The target was the DUF1492 domain-containing protein from Mogibacterium diversum.

Target sequence: MNINKYLMQIRFLNRKIRRLRADIEILREHCDLCAIELDPNKVQKSRNFSNPIDYVIDKERELNDAIREVDNKRSEIIKMIELVENPKAYEILYMYYVQEYEMKTICEILDITYSWGYKLKKTGLDIIRQKTTQ

Starting nanobody, numbered sequentially along the chain: EVQLVESGGGLVQAGGSLRLSCAASGFTSSKWSSYWYRQAPGKEREWVAAIFFTGKTFYADSVKGRFTISRDNSKNTVYLQMNSLKPEDTAVYYCNVKDFPSRNRADTYWGQGTQVTVSS

Predicted complex (target, then binder):
């Protein structure tokens, strides 16, 4: 299918993990404040209200699921990149998709032009597509 | 503070063998890739072989089947085993190392080179 989108999953999932960690920290702070202010004598609204602790637990489950997913996808994506027999293309794909370097940095490290770097990246993606398509 | 020291070059008859070493010191990362390049007089420097920090190896077509790159991480040393040497393999051989200490950074180091001369 779209090999670029498939390989981007490491970058996407790690960004999601960072957002979830930050959100959980904020929610835990507000949960503590909410528990202090809770008045048991007040009439509560009848609705699908979860207590704040249950909401934090649900978010932590989502975080753990994302961590497991990225670990699983990382192994698969590395195996796909290992199909690339072109050394510069291999290096670019690994640095970009697995190590999350930006293409500008990769080209500077490899001492190549941006144009050539993107051409090599395309070459690497084409090799993977060819070898994973029947 | 990072230093690369190549050794193992010399004079050898055609068909002979040499083993080059590139000892690296001063690294703080366990993830580094290494490359061998060579430059004959009057020619441009050309890539010969690579070993990436993943362990994957690559070779130039001119040396495939004759040269083997390997690494000893405990000694931070990269080796190039050169077999079935030909006079056209005569060159100064350079070790190049890339160290990846963080996601947005790689540091590149070059050795001073070691002469390999293959006589007919």
């Amino acid at each position: 299918m779209n090999i670029n989108k498939y390989l981007m999953q490491i970058r996407f999932l790690n960004r999601k993990i960072r957002r979830l960690r930050a959100d959980i920290e904020i929610l835990r702070e507000h949960c503590d404040l909410c528990a202090i202010e809770l008045d048991p004598n007040k009439v509560q609204k009848s609705r699908n209200f979860s207590n704040p602790i249950d909401y934090v637990i649900d978010k932590e489950r989502e975080l753990n699921d994302a961590i497991r997913e990225v670990d699983n996808k990382r192994s698969e994506i590395i195996k796909m990149i290992e199909l690339v027999e072109n050394p510069k293309a291999y290096e670019i794909l690994y640095m970009y998709y697995v190590q999350e370097y930006e293409m500008k940095t990769i080209c500077e490290i490899l001492d190549i032009t941006y144009s050539w770097g993107y051409k090599l990246k395309k070459t690497g993606l084409d090799i993977i597509r060819q070898k994973t398509t029947q | 503070e990072v230093q690369l020291v190549e050794s193992g070059g010399g004079l050898v008859q055609a068909g002979g063998s040499l083993r080059l070493s590139c000892a690296a010191s001063g690294f703080t990362s366990s993830k580094w890739s290494s490359y061998w390049y060579r430059q004959a007089p009057g020619k441009e420097r050309e890539w010969v072989a690579a070993i990436f920090f993943t362990g994957k190896t690559f070779y130039a077509d001119s040396v495939k089947g004759r040269f083997t790159i390997s690494r000893d991480n405990s000694k931070n040393t990269v080796y190039l085993q050169m077999n079935s040497l030909k006079p056209e393999d005569t060159a100064v051989y350079y070790c190049n190392v890339k160290d990846f200490p963080s996601r947005n950074r790689a540091d590149t180091y070059w050795g001073q080179g070691t002469q390999v001369t293959v006589s007919s």

All structures and binding effects described here were computed, not measured.

## Variant 1

Note re A106G: predicted affinity was essentially unchanged. In the binder's CDR3, A106 had rested against target I109, which glycine only grazed. That small methyl contact appeared dispensable, and the starting design remained the parent.

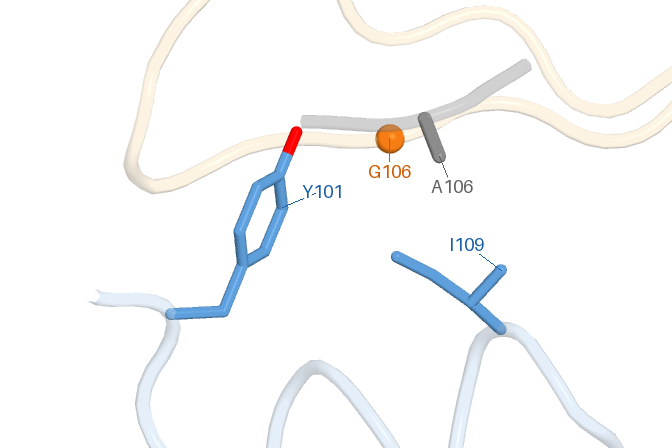
A106G near target Y101 and I109, with the old side chain in gray, the new in orange and target residues in blue. In every panel, a dashed line is a polar contact in that particular model; the text follows the consensus of the predictions, so the two can differ.

## Variant 2

Upon S102G+R105Y+D107E, the complex was predicted to form more readily. CDR3 positions 102 and 105 kept their backbone hydrogen bonds to target Y101, and position 107 still had no steady contact. Binder N104 newly leaned against Y101. The loop may have settled better, but no single mutation could be credited. This variant became the parent.

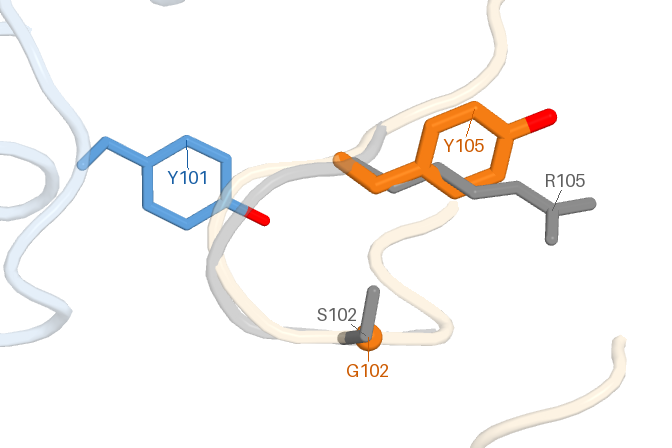
R105Y and S102G beside target Y101.

## Variant 3

T54I+F58K+Y105L in the binder: likely a far poorer binder than the parent, with no reliably modelled pose. In the parent's CDR2, T54 had hydrogen-bonded to target Y90 and touched Y94, while F58 covered target E85, N86, P87 and Y90. Losing the hydroxyl or the ring could have mattered, as could the CDR3 change.

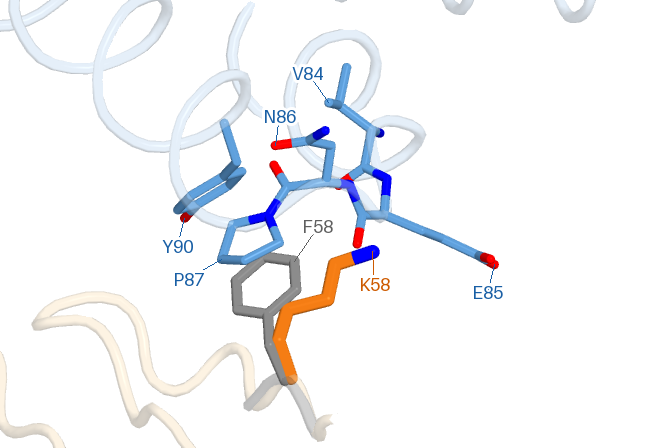
F58K laid onto the parent's pose, near target E85, N86, P87 and Y90.

## Variant 4

Note re Y35R+F52T+Y105L: predicted affinity fell sharply, and the binder could not be placed with confidence. Y35 in CDR1 had hydrogen-bonded to target E91, and F52 in CDR2 had lain against target Y90 and E91. Removing both rings plausibly hollowed out this patch. Y105L recurred from variant 3 but was never tested alone.

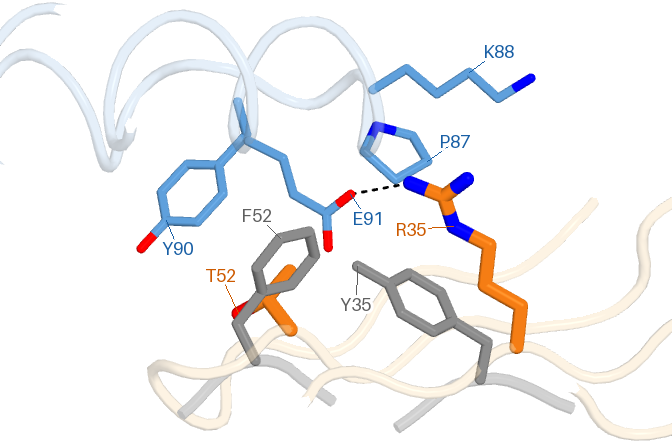
F52T and Y35R near target P87, K88, Y90 and E91.

## Variant 5

Upon F52Y+G102S+A106P, the complex was predicted to form far less readily, and its geometry was uncertain. Tyrosine added a hydroxyl to the ring facing target Y90 and E91, while serine restored the starting residue at 102. Proline might have distorted CDR3 where A106 had met target I109, but the effects could not be separated.

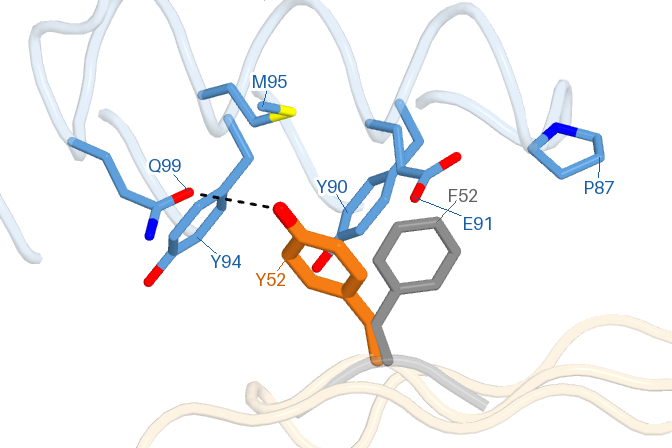
F52Y near target P87, Y90, E91 and Y94.

## Variant 6

F53L+F58Y+Y105I in the binder: likely much weaker than the parent, again without a trustworthy pose. F53 in CDR2 had contacted target Y94 and Q99. The mutations removed that ring, added a hydroxyl to the one over target P87 and Y90, and put a branched side chain at 105. Any of these could have been responsible.

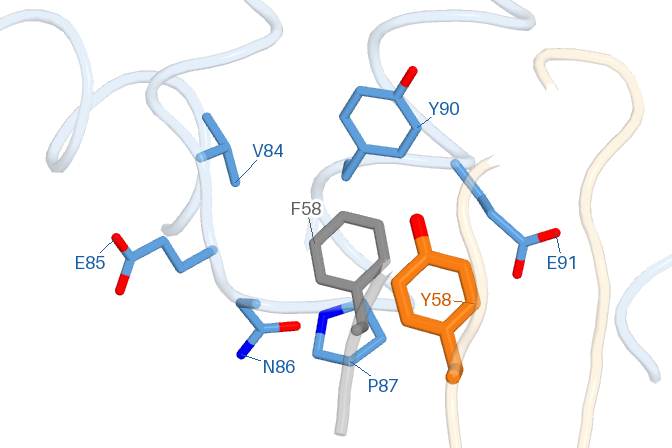
F58Y near target E85, N86, P87 and Y90.

## Variant 7

Note re K98R: predicted affinity improved. The CDR3 lysine had touched target I109 and L110. Arginine kept the L110 contact and reached target E91, forming a salt bridge. Its longer reach and broad guanidinium group probably suited that carboxylate well enough to offset the like charge of nearby target K88. Binder F100 also gained contact with target Q99, while N104 left target Y101. This variant became the parent.

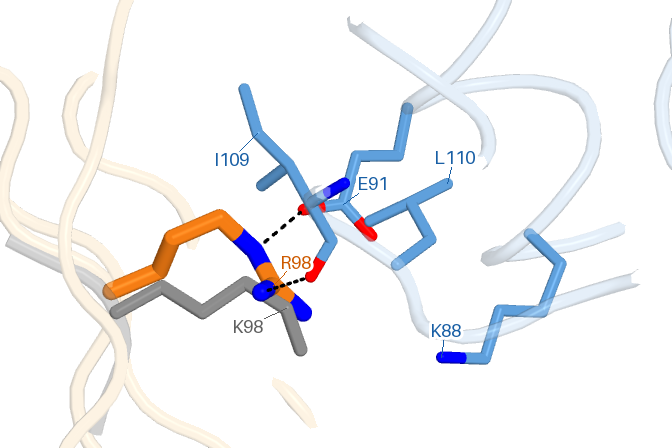
K98R among target K88, E91, I109 and L110.

## Variant 8

Upon F100L+R103N+Y105V, the complex was predicted to form about as readily. In CDR3, L100 kept the contact with target M95 and gained a backbone hydrogen bond to Q99, but lost the ring's contacts with Q99 and Y101. N103 removed a positive charge near target R18. V105 retained the backbone bond to target Y101, so that bond did not require a ring. Gains and losses may have cancelled, and the parent was kept.

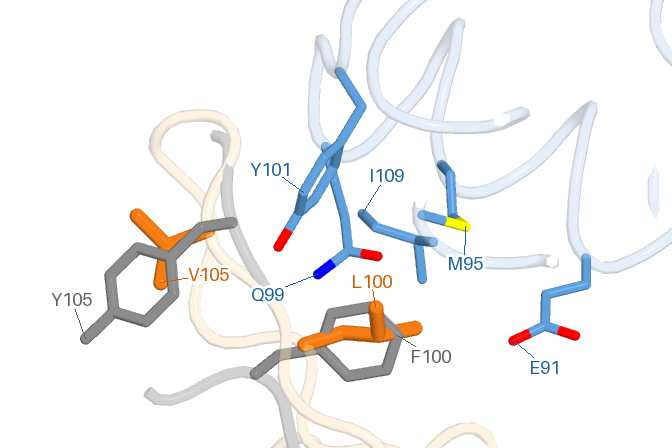
F100L and Y105V near target M95, Q99, Y101 and I109.

## Variant 9

R98I in the binder: likely a far poorer binder than the parent. Isoleucine lost the salt bridge and scarcely reached target E91, I109 or L110. Despite the hydrophobic neighbors, this site apparently needed a long, positively charged side chain.

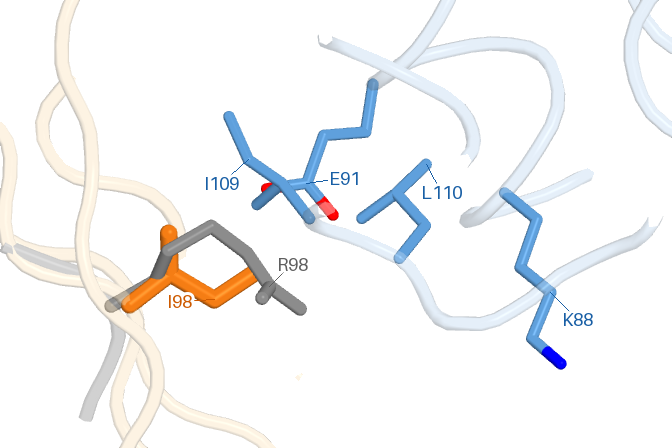
R98I among target K88, E91, I109 and L110.

## Variant 10

Note re F53V+F58L+F100Y: predicted affinity weakened greatly. V53 no longer reached target Y94 or Q99, and L58 kept target E85 and P87 but lost N86 and Y90. Binder F52 also slipped off target E91. New bonds from Y100 to target E91 and from binder K56 to target E82 apparently could not compensate for the reduced aromatic coverage.

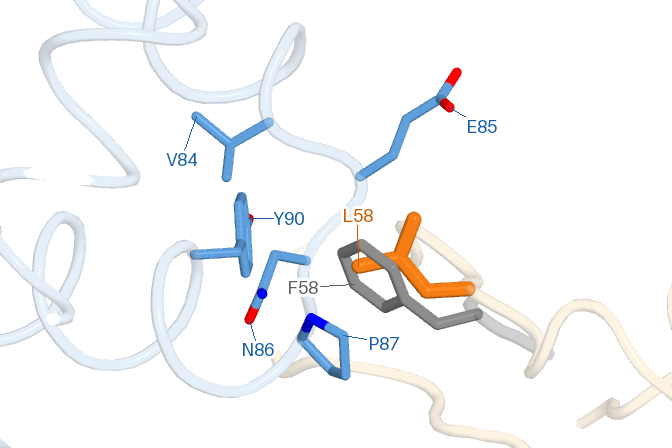
F58L near target E85, N86, P87 and Y90.

## Variant 11

Upon T108N, the complex was predicted to form as readily as before. The CDR3 threonine had only brushed target I109, whereas asparagine hydrogen-bonded to its backbone. Binder N104 gained contacts with target Y101 and T105, and F100 lost target Q99. The new bond brought no net benefit, and the mutation was not kept.

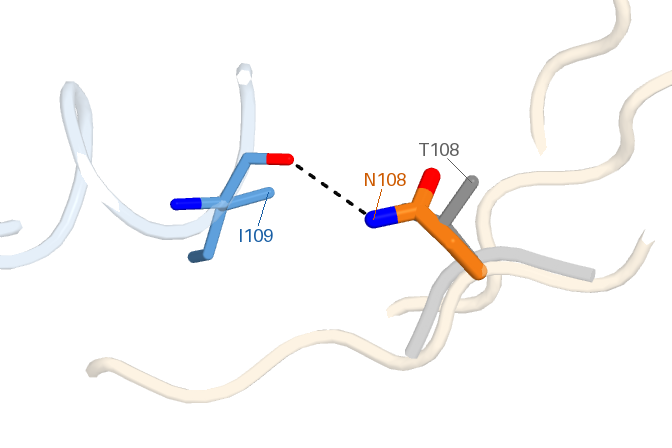
T108N beside target I109.

## Variant 12

F52K+R98K+T108K in the binder: likely far weaker than the parent, with no dependable placement on the target. The lysines replaced the ring against target Y90 and E91, undid the gain from variant 7, and added charge near target I109. Crowding positive charges near target K88 may also have hurt.

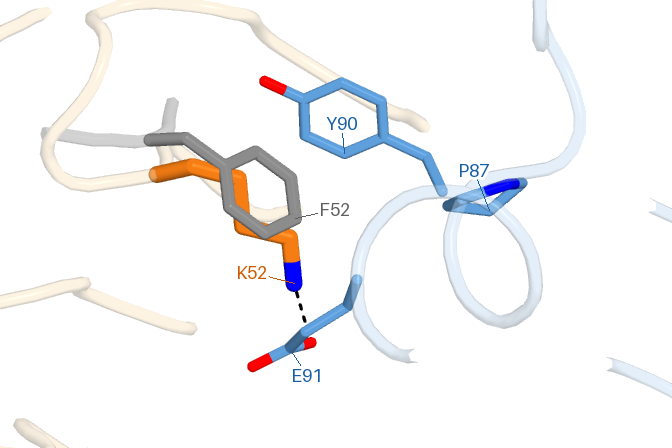
F52K near target P87, Y90 and E91.

## Variant 13

Note re F52Y: predicted affinity weakened. Tyrosine kept the contacts with target Y90 and E91 and added hydrogen bonds to E91 and the P87 backbone, but binder R98 lost target L110. Burying the hydroxyl may have cost more than its bonds returned. F52Y could thus have contributed to the decline in variant 5.

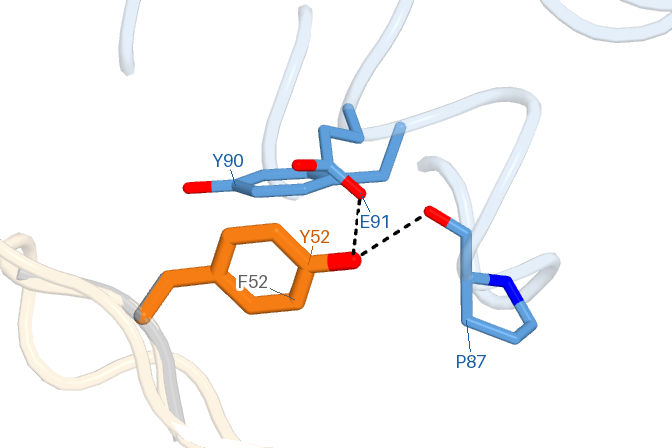
F52Y beside target P87, Y90 and E91.

## Variant 14

Upon S33N+T57I+P101I, the complex was predicted to form more readily. In CDR1, N33 hydrogen-bonded to target E91, where serine had made no steady contact. Positions 57 in CDR2 and 101 in CDR3 had no steady contact before or after. Binder Y35 gained contact with target P87, and N104 hydrogen-bonded to target T105. The new amide was a plausible contributor, but so were changes in loop shape. This variant became the parent.

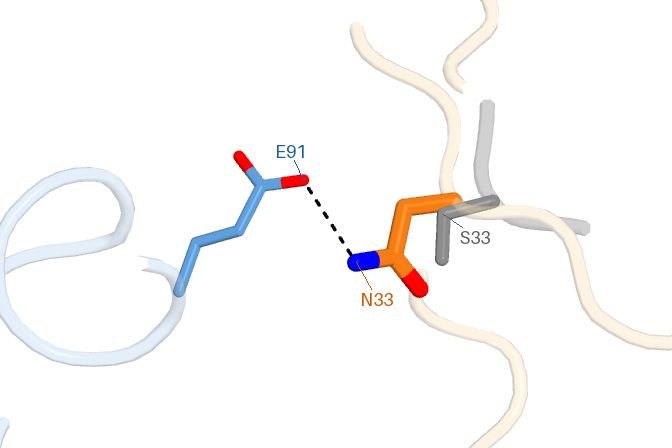
S33N beside target E91.

## Variant 15

I101F in the binder: likely a far poorer binder than the parent, with an unresolved pose. Binder I101 had no steady target contact, so the contacts did not explain this result. The bulky ring may have disturbed the shape of CDR3.

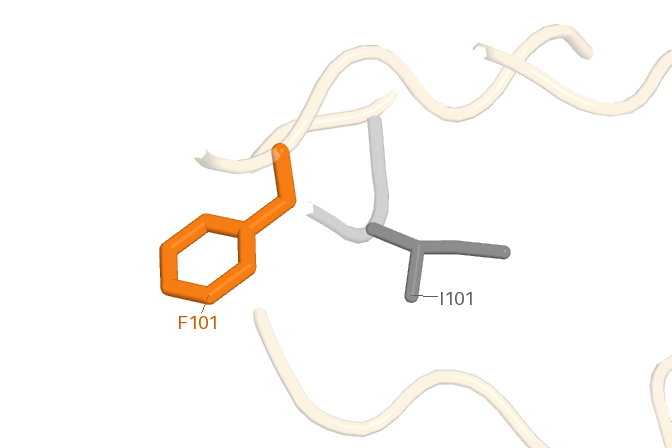
I101F laid onto the parent's pose, with no target residue close enough to be drawn.

## Variant 16

Note re N33R: predicted affinity weakened. Arginine replaced the hydrogen bond to target E91 with a salt bridge, and binder K56 gained one to target E85. However, binder Y35 and F52 lost target P87, and F53 lost target Q99. With R98 already serving E91, another large cation probably crowded the site.

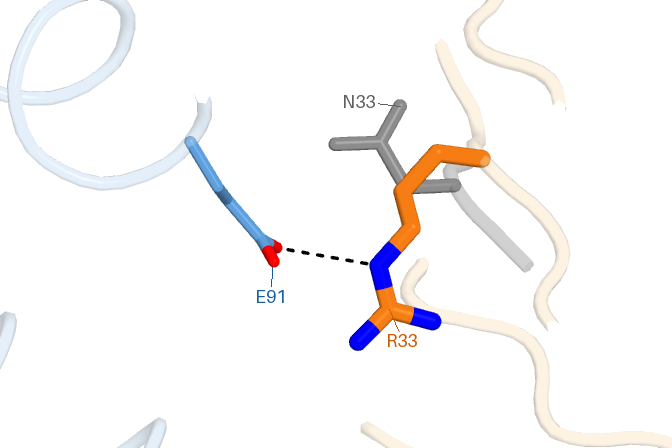
N33R beside target E91.

## Variant 17

Upon F58L, the complex was predicted to form about as readily. Leucine kept target E85 and P87 but gave up N86 and Y90. Binder K56 gained a hydrogen bond to the target V84 backbone, while Y35 lost P87 and F52 lost E91. This tolerance pointed to F53V or F100Y as the problem in variant 10, although the parents differed. The mutation was not kept.

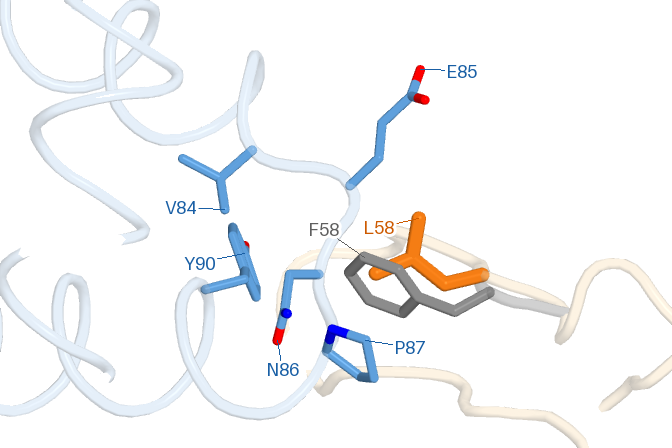
F58L near target V84, E85, N86, P87 and Y90.

## What the predictions favor

The best design was variant 14, carrying S33N+T57I+K98R+P101I+S102G+R105Y+D107E. It had a confidently modelled interface and was predicted to bind far better than the starting nanobody.

Final sequence: EVQLVESGGGLVQAGGSLRLSCAASGFTSSKWNSYWYRQAPGKEREWVAAIFFTGKIFYADSVKGRFTISRDNSKNTVYLQMNSLKPEDTAVYYCNVRDFIGRNYAETYWGQGTQVTVSS

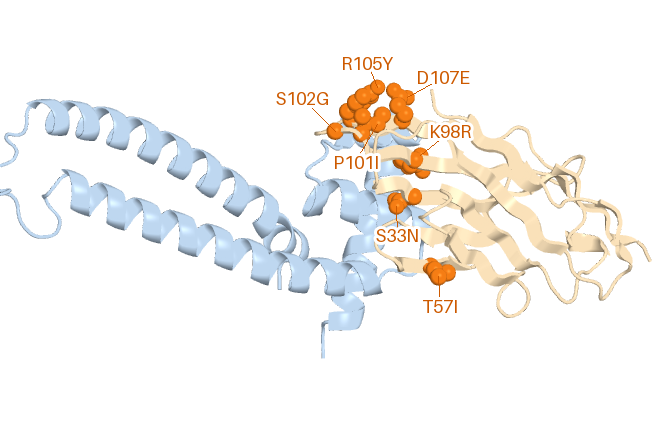
The final complex, with the target in pale blue, the binder in pale orange and side chains that differ from the start as orange spheres.

The predictions favored surrounding target E91 with complementary partners: arginine at binder position 98, supported by the neutral hydrogen-bond donors N33 and Y35. Along the same target helix, P87, Y90 and Y94 were covered by binder W47, F52, F53 and F58, with T54 hydrogen-bonding to Y90. Phenylalanine was preferred at 52 and probably useful at 53, while leucine sufficed at 58.

In CDR3, the models favored a hydrophobic residue at 100 against target M95 and retained backbone bonds from 102 and 105 to target Y101. Positions 106 and 108 tolerated modest changes.

The predictions argued against isoleucine at 98, arginine at 33, tyrosine at 52, phenylalanine at 101, and replacing several interface rings at once. Extra hydrogen bonds or salt bridges did not pay when the surrounding packing loosened.